# A nanobody against a glutathione transferase

The surface covered by this nanobody lay on a glutathione transferase from Euthyneura. It was mostly helical, a patch of proline, methionine, isoleucine, valine and threonine side chains with a few charged residues among them and a tryptophan on a neighbouring loop.

The target sequence: MAKLYYFNGRGLGEMVRLTLAAGGIQFTEEFVTEREQFLKLIEDGKLLFKQMPLLEIDGKQIVQSKAIVRYLGKKTGLQGKNDDEALLVDQFFEGGRDFMTPAMMIGISPEDEALATIKKTVLPKYLPIFEKIAAKNGTGYLVGNSLTLADLSLLEPLLVYVEYLGKGIFQDFPALQKFFDTTTGLPRISEYLNGPIRKPKNSPEIVDVVKKVLAWS

The starting nanobody, numbered sequentially rather than by an antibody scheme: AVQLQASGGGFVQPGGSLRLSCAASGFISGLKAMGWFRQAPGKEREFVSAIDLEFGFTYYADSVKGRFTISRDNSKNTVYLQMNSLRAEDTATYYCAASERRMQYLKEGYQYWGQGTQVTVSS

Computed backbone of the complex, before any changes:
Amino acid sequence: MAKLYYFNGRGLGEMVRLTLAAGGIQFTEEFVTEREQFLKLIEDGKLLFKQMPLLEIDGKQIVQSKAIVRYLGKKTGLQGKNDDEALLVDQFFEGGRDFMTPAMMIGISPEDEALATIKKTVLPKYLPIFEKIAAKNGTGYLVGNSLTLADLSLLEPLLVYVEYLGKGIFQDFPALQKFFDTTTGLPRISEYLNGPIRKPKNSPEIVDVVKKVLAWS
Amino acid sequence: AVQLQASGGGFVQPGGSLRLSCAASGFISGLKAMGWFRQAPGKEREFVSAIDLEFGFTYYADSVKGRFTISRDNSKNTVYLQMNSLRAEDTATYYCAASERRMQYLKEGYQYWGQGTQVTVSS
Repeated sequence: MAKLYYFNGRGLGEMVRLTLAAGGIQFTEEFVTEREQFLKLIEDGKLLFKQMPLLEIDGKQIVQSKAIVRYLGKKTGLQGKNDDEALLVDQFFEGGRDFMTPAMMIGISPEDEALATIKKTVLPKYLPIFEKIAAKNGTGYLVGNSLTLADLSLLEPLLVYVEYLGKGIFQDFPALQKFFDTTTGLPRISEYLNGPIRKPKNSPEIVDVVKKVLAWS
Repeated sequence: AVQLQASGGGFVQPGGSLRLSCAASGFISGLKAMGWFRQAPGKEREFVSAIDLEFGFTYYADSVKGRFTISRDNSKNTVYLQMNSLRAEDTATYYCAASERRMQYLKEGYQYWGQGTQVTVSS
């Protein structure tokens, strides 16, 4: 049984949740809603870099969202079948993390401006790249014939962009449309995305909680 | 090294406007964000606004939303802060800052700082 400490929102916790779900790992959540809770975690030595998310699993306290996800990927077989696949998985995982950074801006930047920037600069940069990767592999996954961390890393930003802009973003990207349908149709992922653990779009209220807990001015 | 030169401060009456500029020079290719902080006497330096240098996303402190606008030139080496509807509470030294990391609301996330420019709003 794993326990995730984070805000009651997507942020850097969402990739961890998606990976836990896709890997079939049951978990509970502890939501940090007050600055005193956050400071208590630091005082107790649970936050090595004084940042969340924190995952407690297998008797370990793991910090850094990408490190957590890589640990989970090894535990659940999402890292590729051999060294060559593992290299591709790691490259595409990092590319997906870069692609996700603008998606997180929607909740904290003026929304209309953020969405316009995404359409004008972000999607034209990344969609053609990932289309080519998916098309070359030809399986509905980015690497090999089964789910890896590369797929989860790309899926997270695509879920956000589809949520705000619709599936029309795939109009010129048929391999990405197949990728999206394949991955969201997987039983564990579908169950997570349609289930009660899946966090809603970020709201002004969760942004305010994040600011309060982290002492943003 | 990165050097930041802030300018455009001054004295204005309440409701007035000022435009701050910050020019970055030196080894600037690694910069991911530039922004503005301010510090009134006896207070901690606080976040005002920032812009992402790759994509142009903007971020604002709640106290300045709707009144201040951050922008940049196409070279990404100069940012501007247009300050409209100025209030007495906006009186502070304004510091330009730059970061090699994205998404920085906190002063600890900024590695490079300018000297500051004074903005005084008084009737």

Every structure and binding outcome here came from a computer prediction, and none was measured in the laboratory.

At the start, the binder's CDR2 loop laid Phe55, Phe57 and Tyr59 against the helical patch, while CDR3 reached target Met105, Ile108 and Trp216. Each step made one or more substitutions in the baseline, meaning the best design up to that point, and was compared with it.

## The aromatic residues of CDR2

The first step combined Phe57→Leu, Met103→Gln and Tyr105→Lys, and computed binding went down sharply. Binder Phe57 had nestled among target Pro102, Met105, Ala114, Thr117, Ile118 and Val122, and the other two had both touched target Ile108. The variant could not be placed reliably, and no single substitution could be blamed.

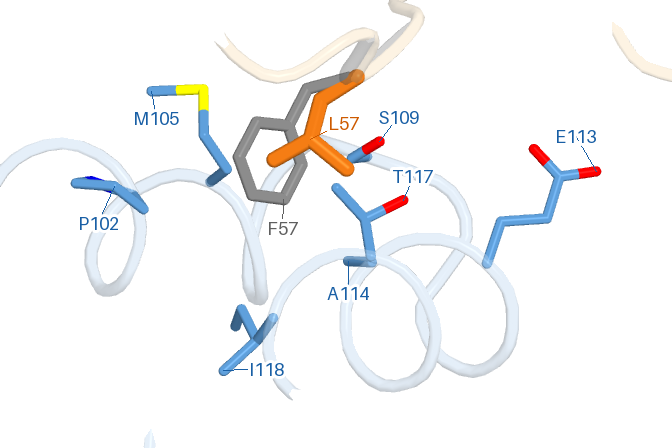
Phe57→Leu overlaid on the earlier pose near target Pro102, Met105 and Ile118, with the old side chain gray, the new one orange and target residues blue. Here and below, any dashes link polar atoms that lie close in one sampled model; only those that persist from model to model count as bonds in the text.

Phe57→Val alone also sent computed binding far down. No dependable complex emerged. Valine is hydrophobic but short, which suggested that this pocket needed the reach and shape of the ring as well as a nonpolar occupant.

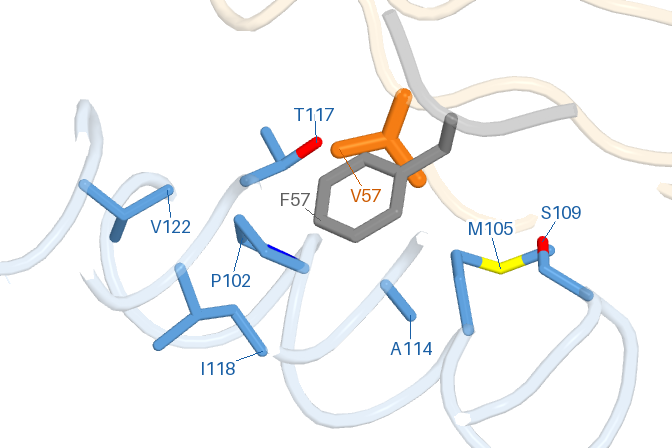
Phe57→Val among target Pro102, Met105, Ile118 and Val122.

With Phe57→Ile, Tyr59→Asp and Leu106→Tyr, computed binding dropped steeply. Binder Tyr59 had rested on target Met105 and Ile108, and binder Leu106 on target Trp216. The new arrangement was uncertain, but a charge beside nonpolar side chains may have compounded the loss of the phenyl ring.

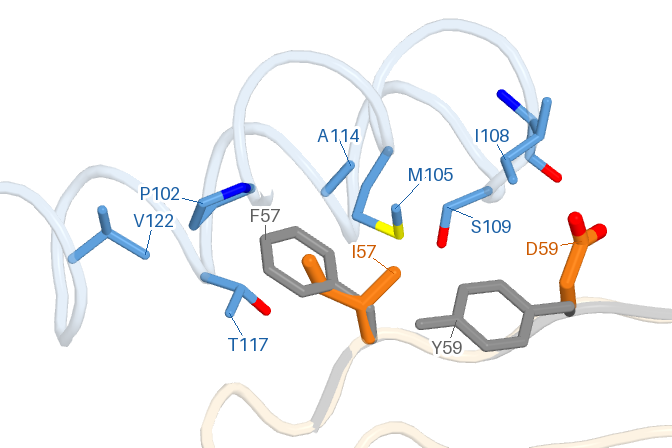
Phe57→Ile and Tyr59→Asp overlaid on the earlier pose, near target Met105 and Ile108.

Next came Phe55→Thr, and computed binding went down a long way. The ring had lain against target Pro102, Thr121, Val122 and Lys125, a span probably too wide for threonine. The variant had no trustworthy position on the target, and the starting design remained the baseline.

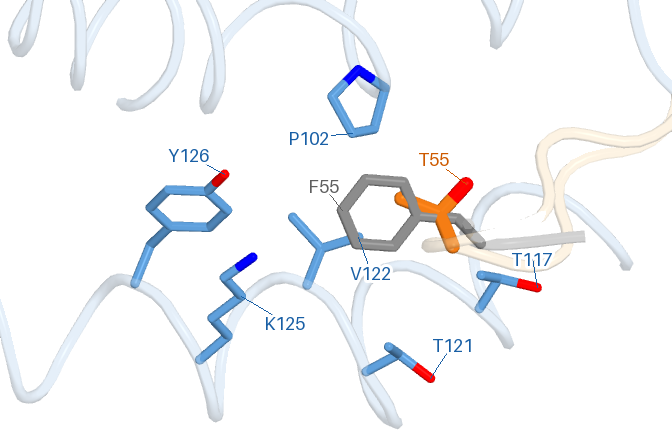
Phe55→Thr beside target Pro102, Thr121, Val122 and Lys125.

## Binder position 58 and CDR3

Thr58→Pro, Arg102→Tyr and Tyr105→Met together raised computed binding and became the baseline. Proline kept the backbone hydrogen bond to target Ser109 but gave up threonine's bond to target Glu113. Binder Tyr102 leaned on target Thr101, which arginine had only grazed, while the new methionine lost tyrosine's contacts with target Ile108 and Trp216. Proline may have steadied the loop, though the gain belonged to the three as a group.

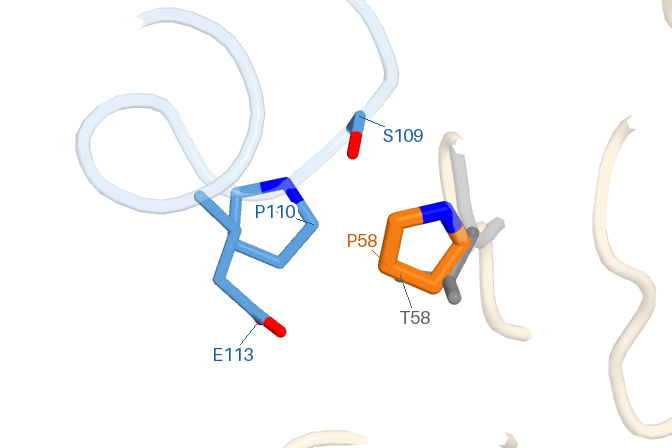
Thr58→Pro next to target Ser109, Pro110 and Glu113.

After Tyr102→Val and Leu106→Thr, computed binding went up again, and both were kept. Valine only brushed target Thr101, and neither residue at binder position 106 held a steady contact. Elsewhere, binder Ala61 met target Ser217, and binder Tyr59 left target Met105. These contacts did not readily explain the gain.

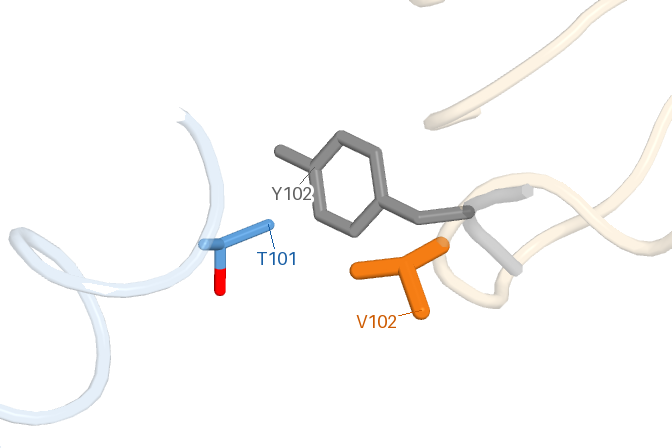
Tyr102→Val near target Thr101.

Pairing Pro58→Tyr with Tyr59→Ile lowered computed binding. The new tyrosine touched target Pro110 and hydrogen-bonded to Glu113, and isoleucine still reached target Ile108, but binder Ala61 parted from target Ser217. The added contacts perhaps failed to repay the loss of proline's rigidity or of the ring at binder position 59.

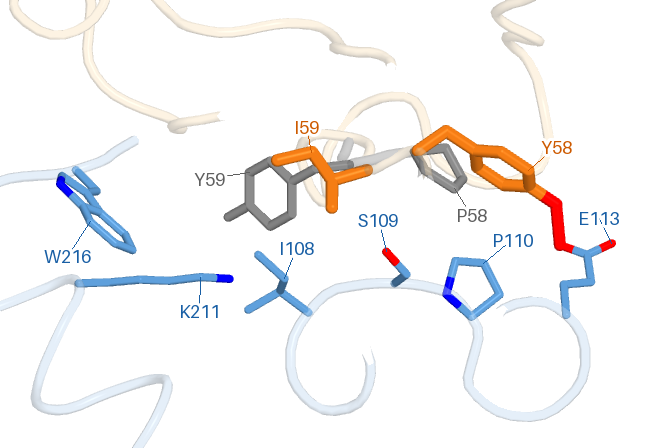
Pro58→Tyr and Tyr59→Ile with target Ile108, Ser109, Pro110 and Glu113.

A step joining Glu54→Trp, Pro58→Thr and Met105→Phe took computed binding down. Binder Glu54 had formed a salt bridge with target Lys125, whereas tryptophan merely skimmed that area. Threonine lost proline's packing against target Glu113, and binder Ala61 again left target Ser217, although phenylalanine added a contact with target Ile108.

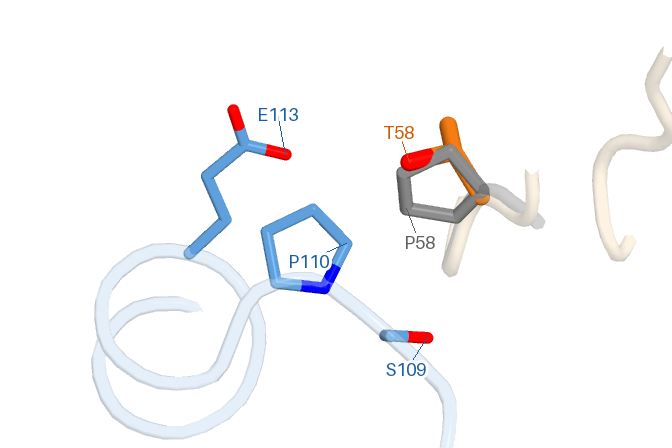
Pro58→Thr beside target Ser109, Pro110 and Glu113.

When the binder's Met105→Phe was made alone, computed binding went up, giving a new baseline. Methionine had by then rested on target Trp216; the ring covered both Trp216 and Ile108, plausibly a better fit to that hydrophobic pair. Binder Phe57, Tyr59 and Met103 also gained contacts with target Ser109, Met105 and Met104, respectively. The previous loss therefore seemed to lie with one or both of the accompanying substitutions.

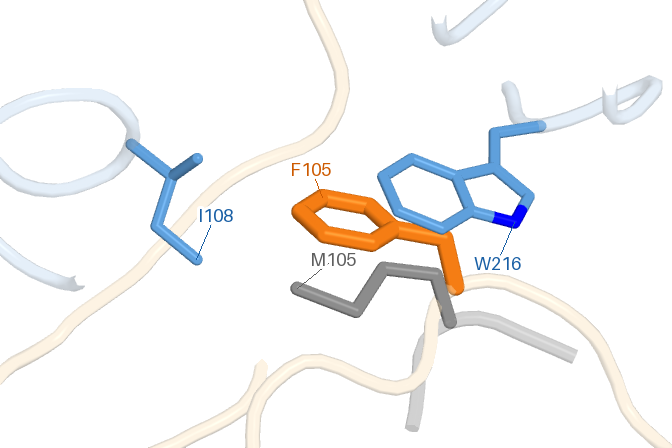
Binder Met105→Phe with target Ile108 and Trp216.

## CDR2 on the helical patch

Asp52→Thr moved computed binding up and was carried forward. Aspartate had made no lasting contact, whereas threonine settled against target Met105, and binder Phe55 now reached target Tyr126. A small neutral side chain with a methyl group probably suited the methionine better than a carboxylate did.

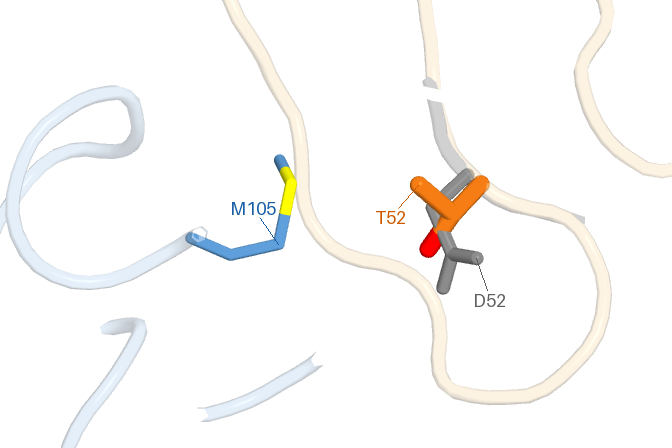
Asp52→Thr next to target Met105.

With Phe57→Trp, computed binding fell heavily. Phenylalanine had been surrounded by seven target residues, and the variant gave no reliable complex. The double ring was presumably too bulky for the pocket, much as valine had seemed too small.

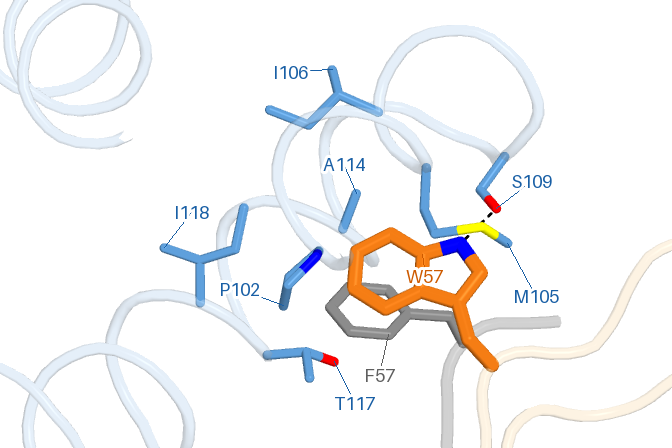
Phe57→Trp among target Pro102, Met105, Ala114 and Ile118.

Phe55→His, Phe105→Leu and Thr106→Ile drove computed binding far down. Histidine hydrogen-bonded to target Thr121 and still touched Val122, but lost target Pro102, Lys125 and Tyr126. Leucine let go of target Ile108, while isoleucine pressed against target Trp216. The new contacts apparently could not replace the coverage of two phenyl rings.

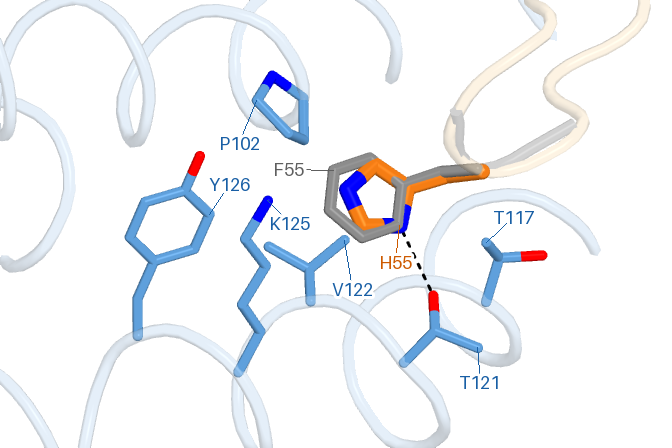
Phe55→His near target Thr121, Val122, Lys125 and Tyr126.

Under Phe55→Asp, computed binding went down. Aspartate formed a salt bridge with target Lys125 but surrendered all of the ring's packing. That charge pair may explain why the loss was milder than with threonine, although the two were tried on different baselines.

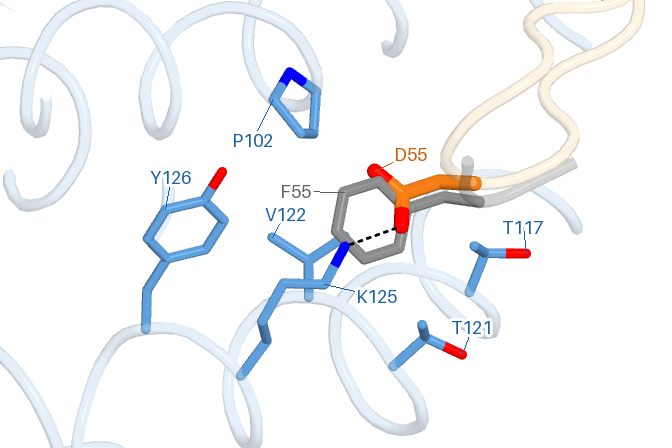
Phe55→Asp near target Pro102, Val122 and Lys125.

## Around the target's loops and the adjoining pocket

Pro58→Thr, this time alone, brought computed binding down. Threonine restored the hydrogen bond to target Glu113 and kept the backbone bond to target Ser109, yet binder Phe57 lost touch with that serine. Proline's restraint on the backbone, which may have helped position its neighbour, seemed worth more than the extra bond.

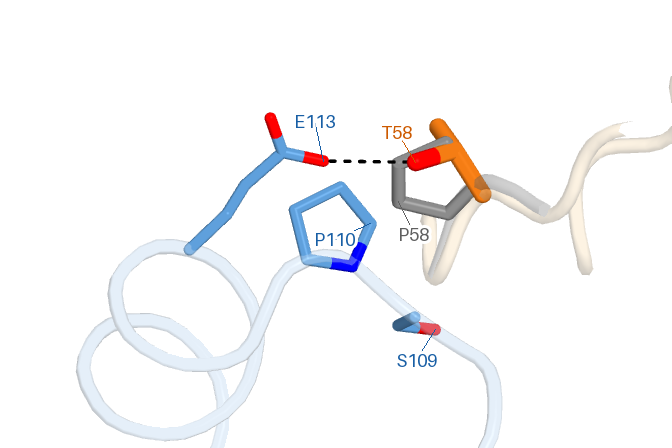
Pro58→Thr with target Ser109, Pro110 and Glu113.

Thr106→Asn left computed binding essentially level, so the baseline kept threonine. Asparagine lay against target Trp216, where threonine had only grazed Ala215 and Trp216. Closer contact at this edge appeared to count for little.

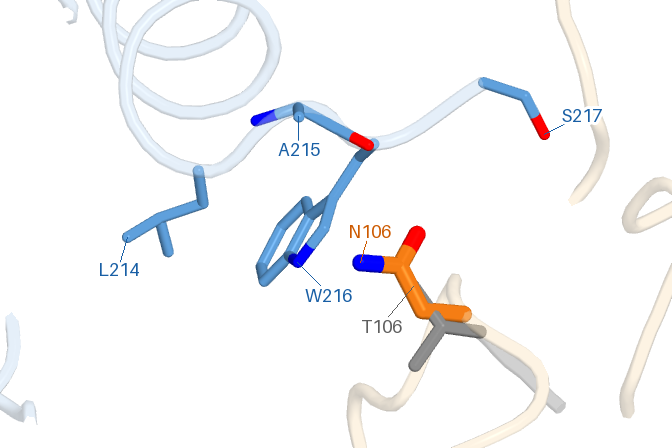
Thr106→Asn alongside target Ala215, Trp216 and Ser217.

Tyr59→Trp came with Val102→Gln, and computed binding declined. Tryptophan covered target Met105 and Ile108 just as tyrosine had, and glutamine, like valine, hardly reached target Thr101. With the partners unchanged, the contacts left the loss unexplained.

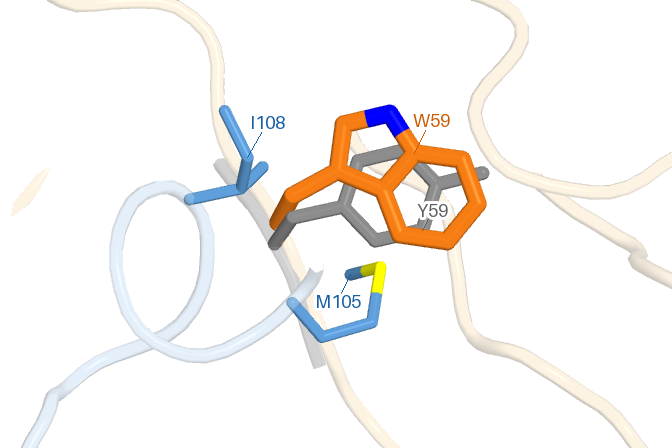
Tyr59→Trp beside target Met105 and Ile108.

Following Phe57→Leu, Phe105→Leu and Lys107→Arg, computed binding went down. Binder Leu57 stayed in the pocket but missed target Ser109, Ile118 and Val122, and binder Leu105 held target Trp216 without Ile108. Arginine, like lysine, found no steady partner. Binder Val102 drew closer to target Thr101, but the smaller footprint of the leucines probably outweighed that.

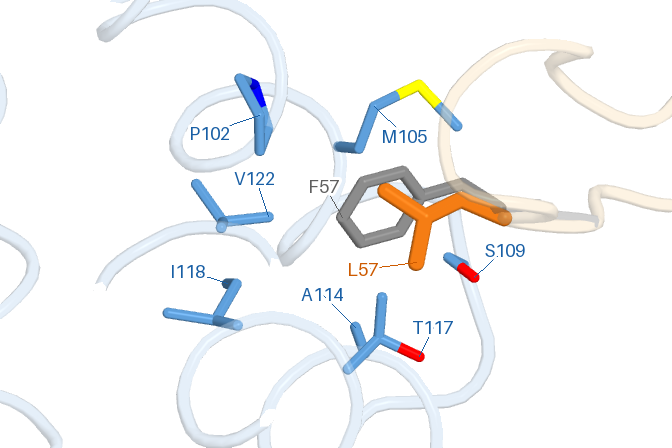
Phe57→Leu among target Pro102, Met105, Ile118 and Val122.

Phe57→Tyr, Pro58→Ser and Phe105→Val pulled computed binding down by a wide margin. No credible placement was found, so the new contacts were unknown. A hydroxyl in a snug, largely nonpolar pocket, a looser backbone and a shorter reach toward target Ile108 and Trp216 could each have contributed.

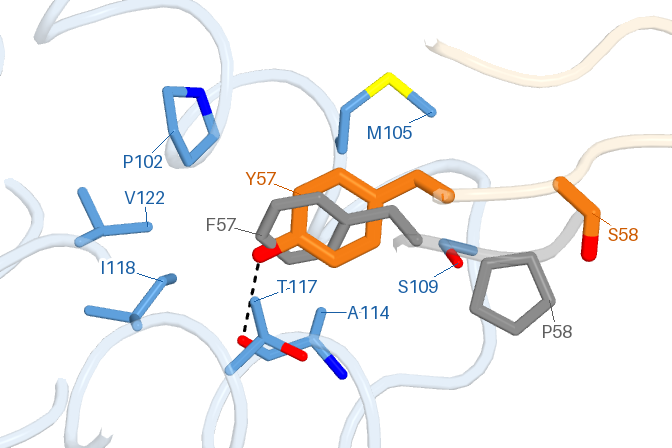
Phe57→Tyr and Pro58→Ser near target Met105, Ser109 and Ile118.

## The interface as a whole

The best design was the baseline established by Asp52→Thr, with computed binding far above that of the start. It carried Asp52→Thr, Thr58→Pro, Arg102→Val, Tyr105→Phe and Leu106→Thr.

Its sequence: AVQLQASGGGFVQPGGSLRLSCAASGFISGLKAMGWFRQAPGKEREFVSAITLEFGFPYYADSVKGRFTISRDNSKNTVYLQMNSLRAEDTATYYCAASERVMQFTKEGYQYWGQGTQVTVSS

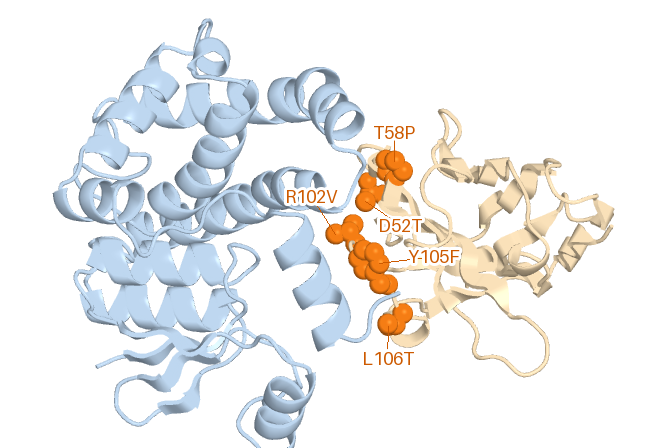
The whole final complex, with the target pale blue, the binder pale orange and the side chains that differ from the start as orange spheres.

Above all, the predictions favored two phenylalanines in the binder's CDR2: Phe57 in the pocket lined by target Pro102, Met105, Ile118 and Val122, and Phe55 against target Thr121, Lys125 and Tyr126. Around them, they preferred a neutral threonine at binder position 52, proline at 58, and phenylalanine at 105 to span target Ile108 and Trp216.

The favored design also retained binder Tyr59 and Met103 on the hydrophobic patch and the salt bridge from binder Glu54 to target Lys125, although none of these was tested alone. Binder position 106 accepted threonine or asparagine about equally.

The predictions argued against shrinking or enlarging the ring at binder position 57, putting a polar residue at 55, or trading packing at 55 or 58 for a hydrogen bond or salt bridge. On this surface, computed binding was highest with well-fitted, mostly nonpolar side chains.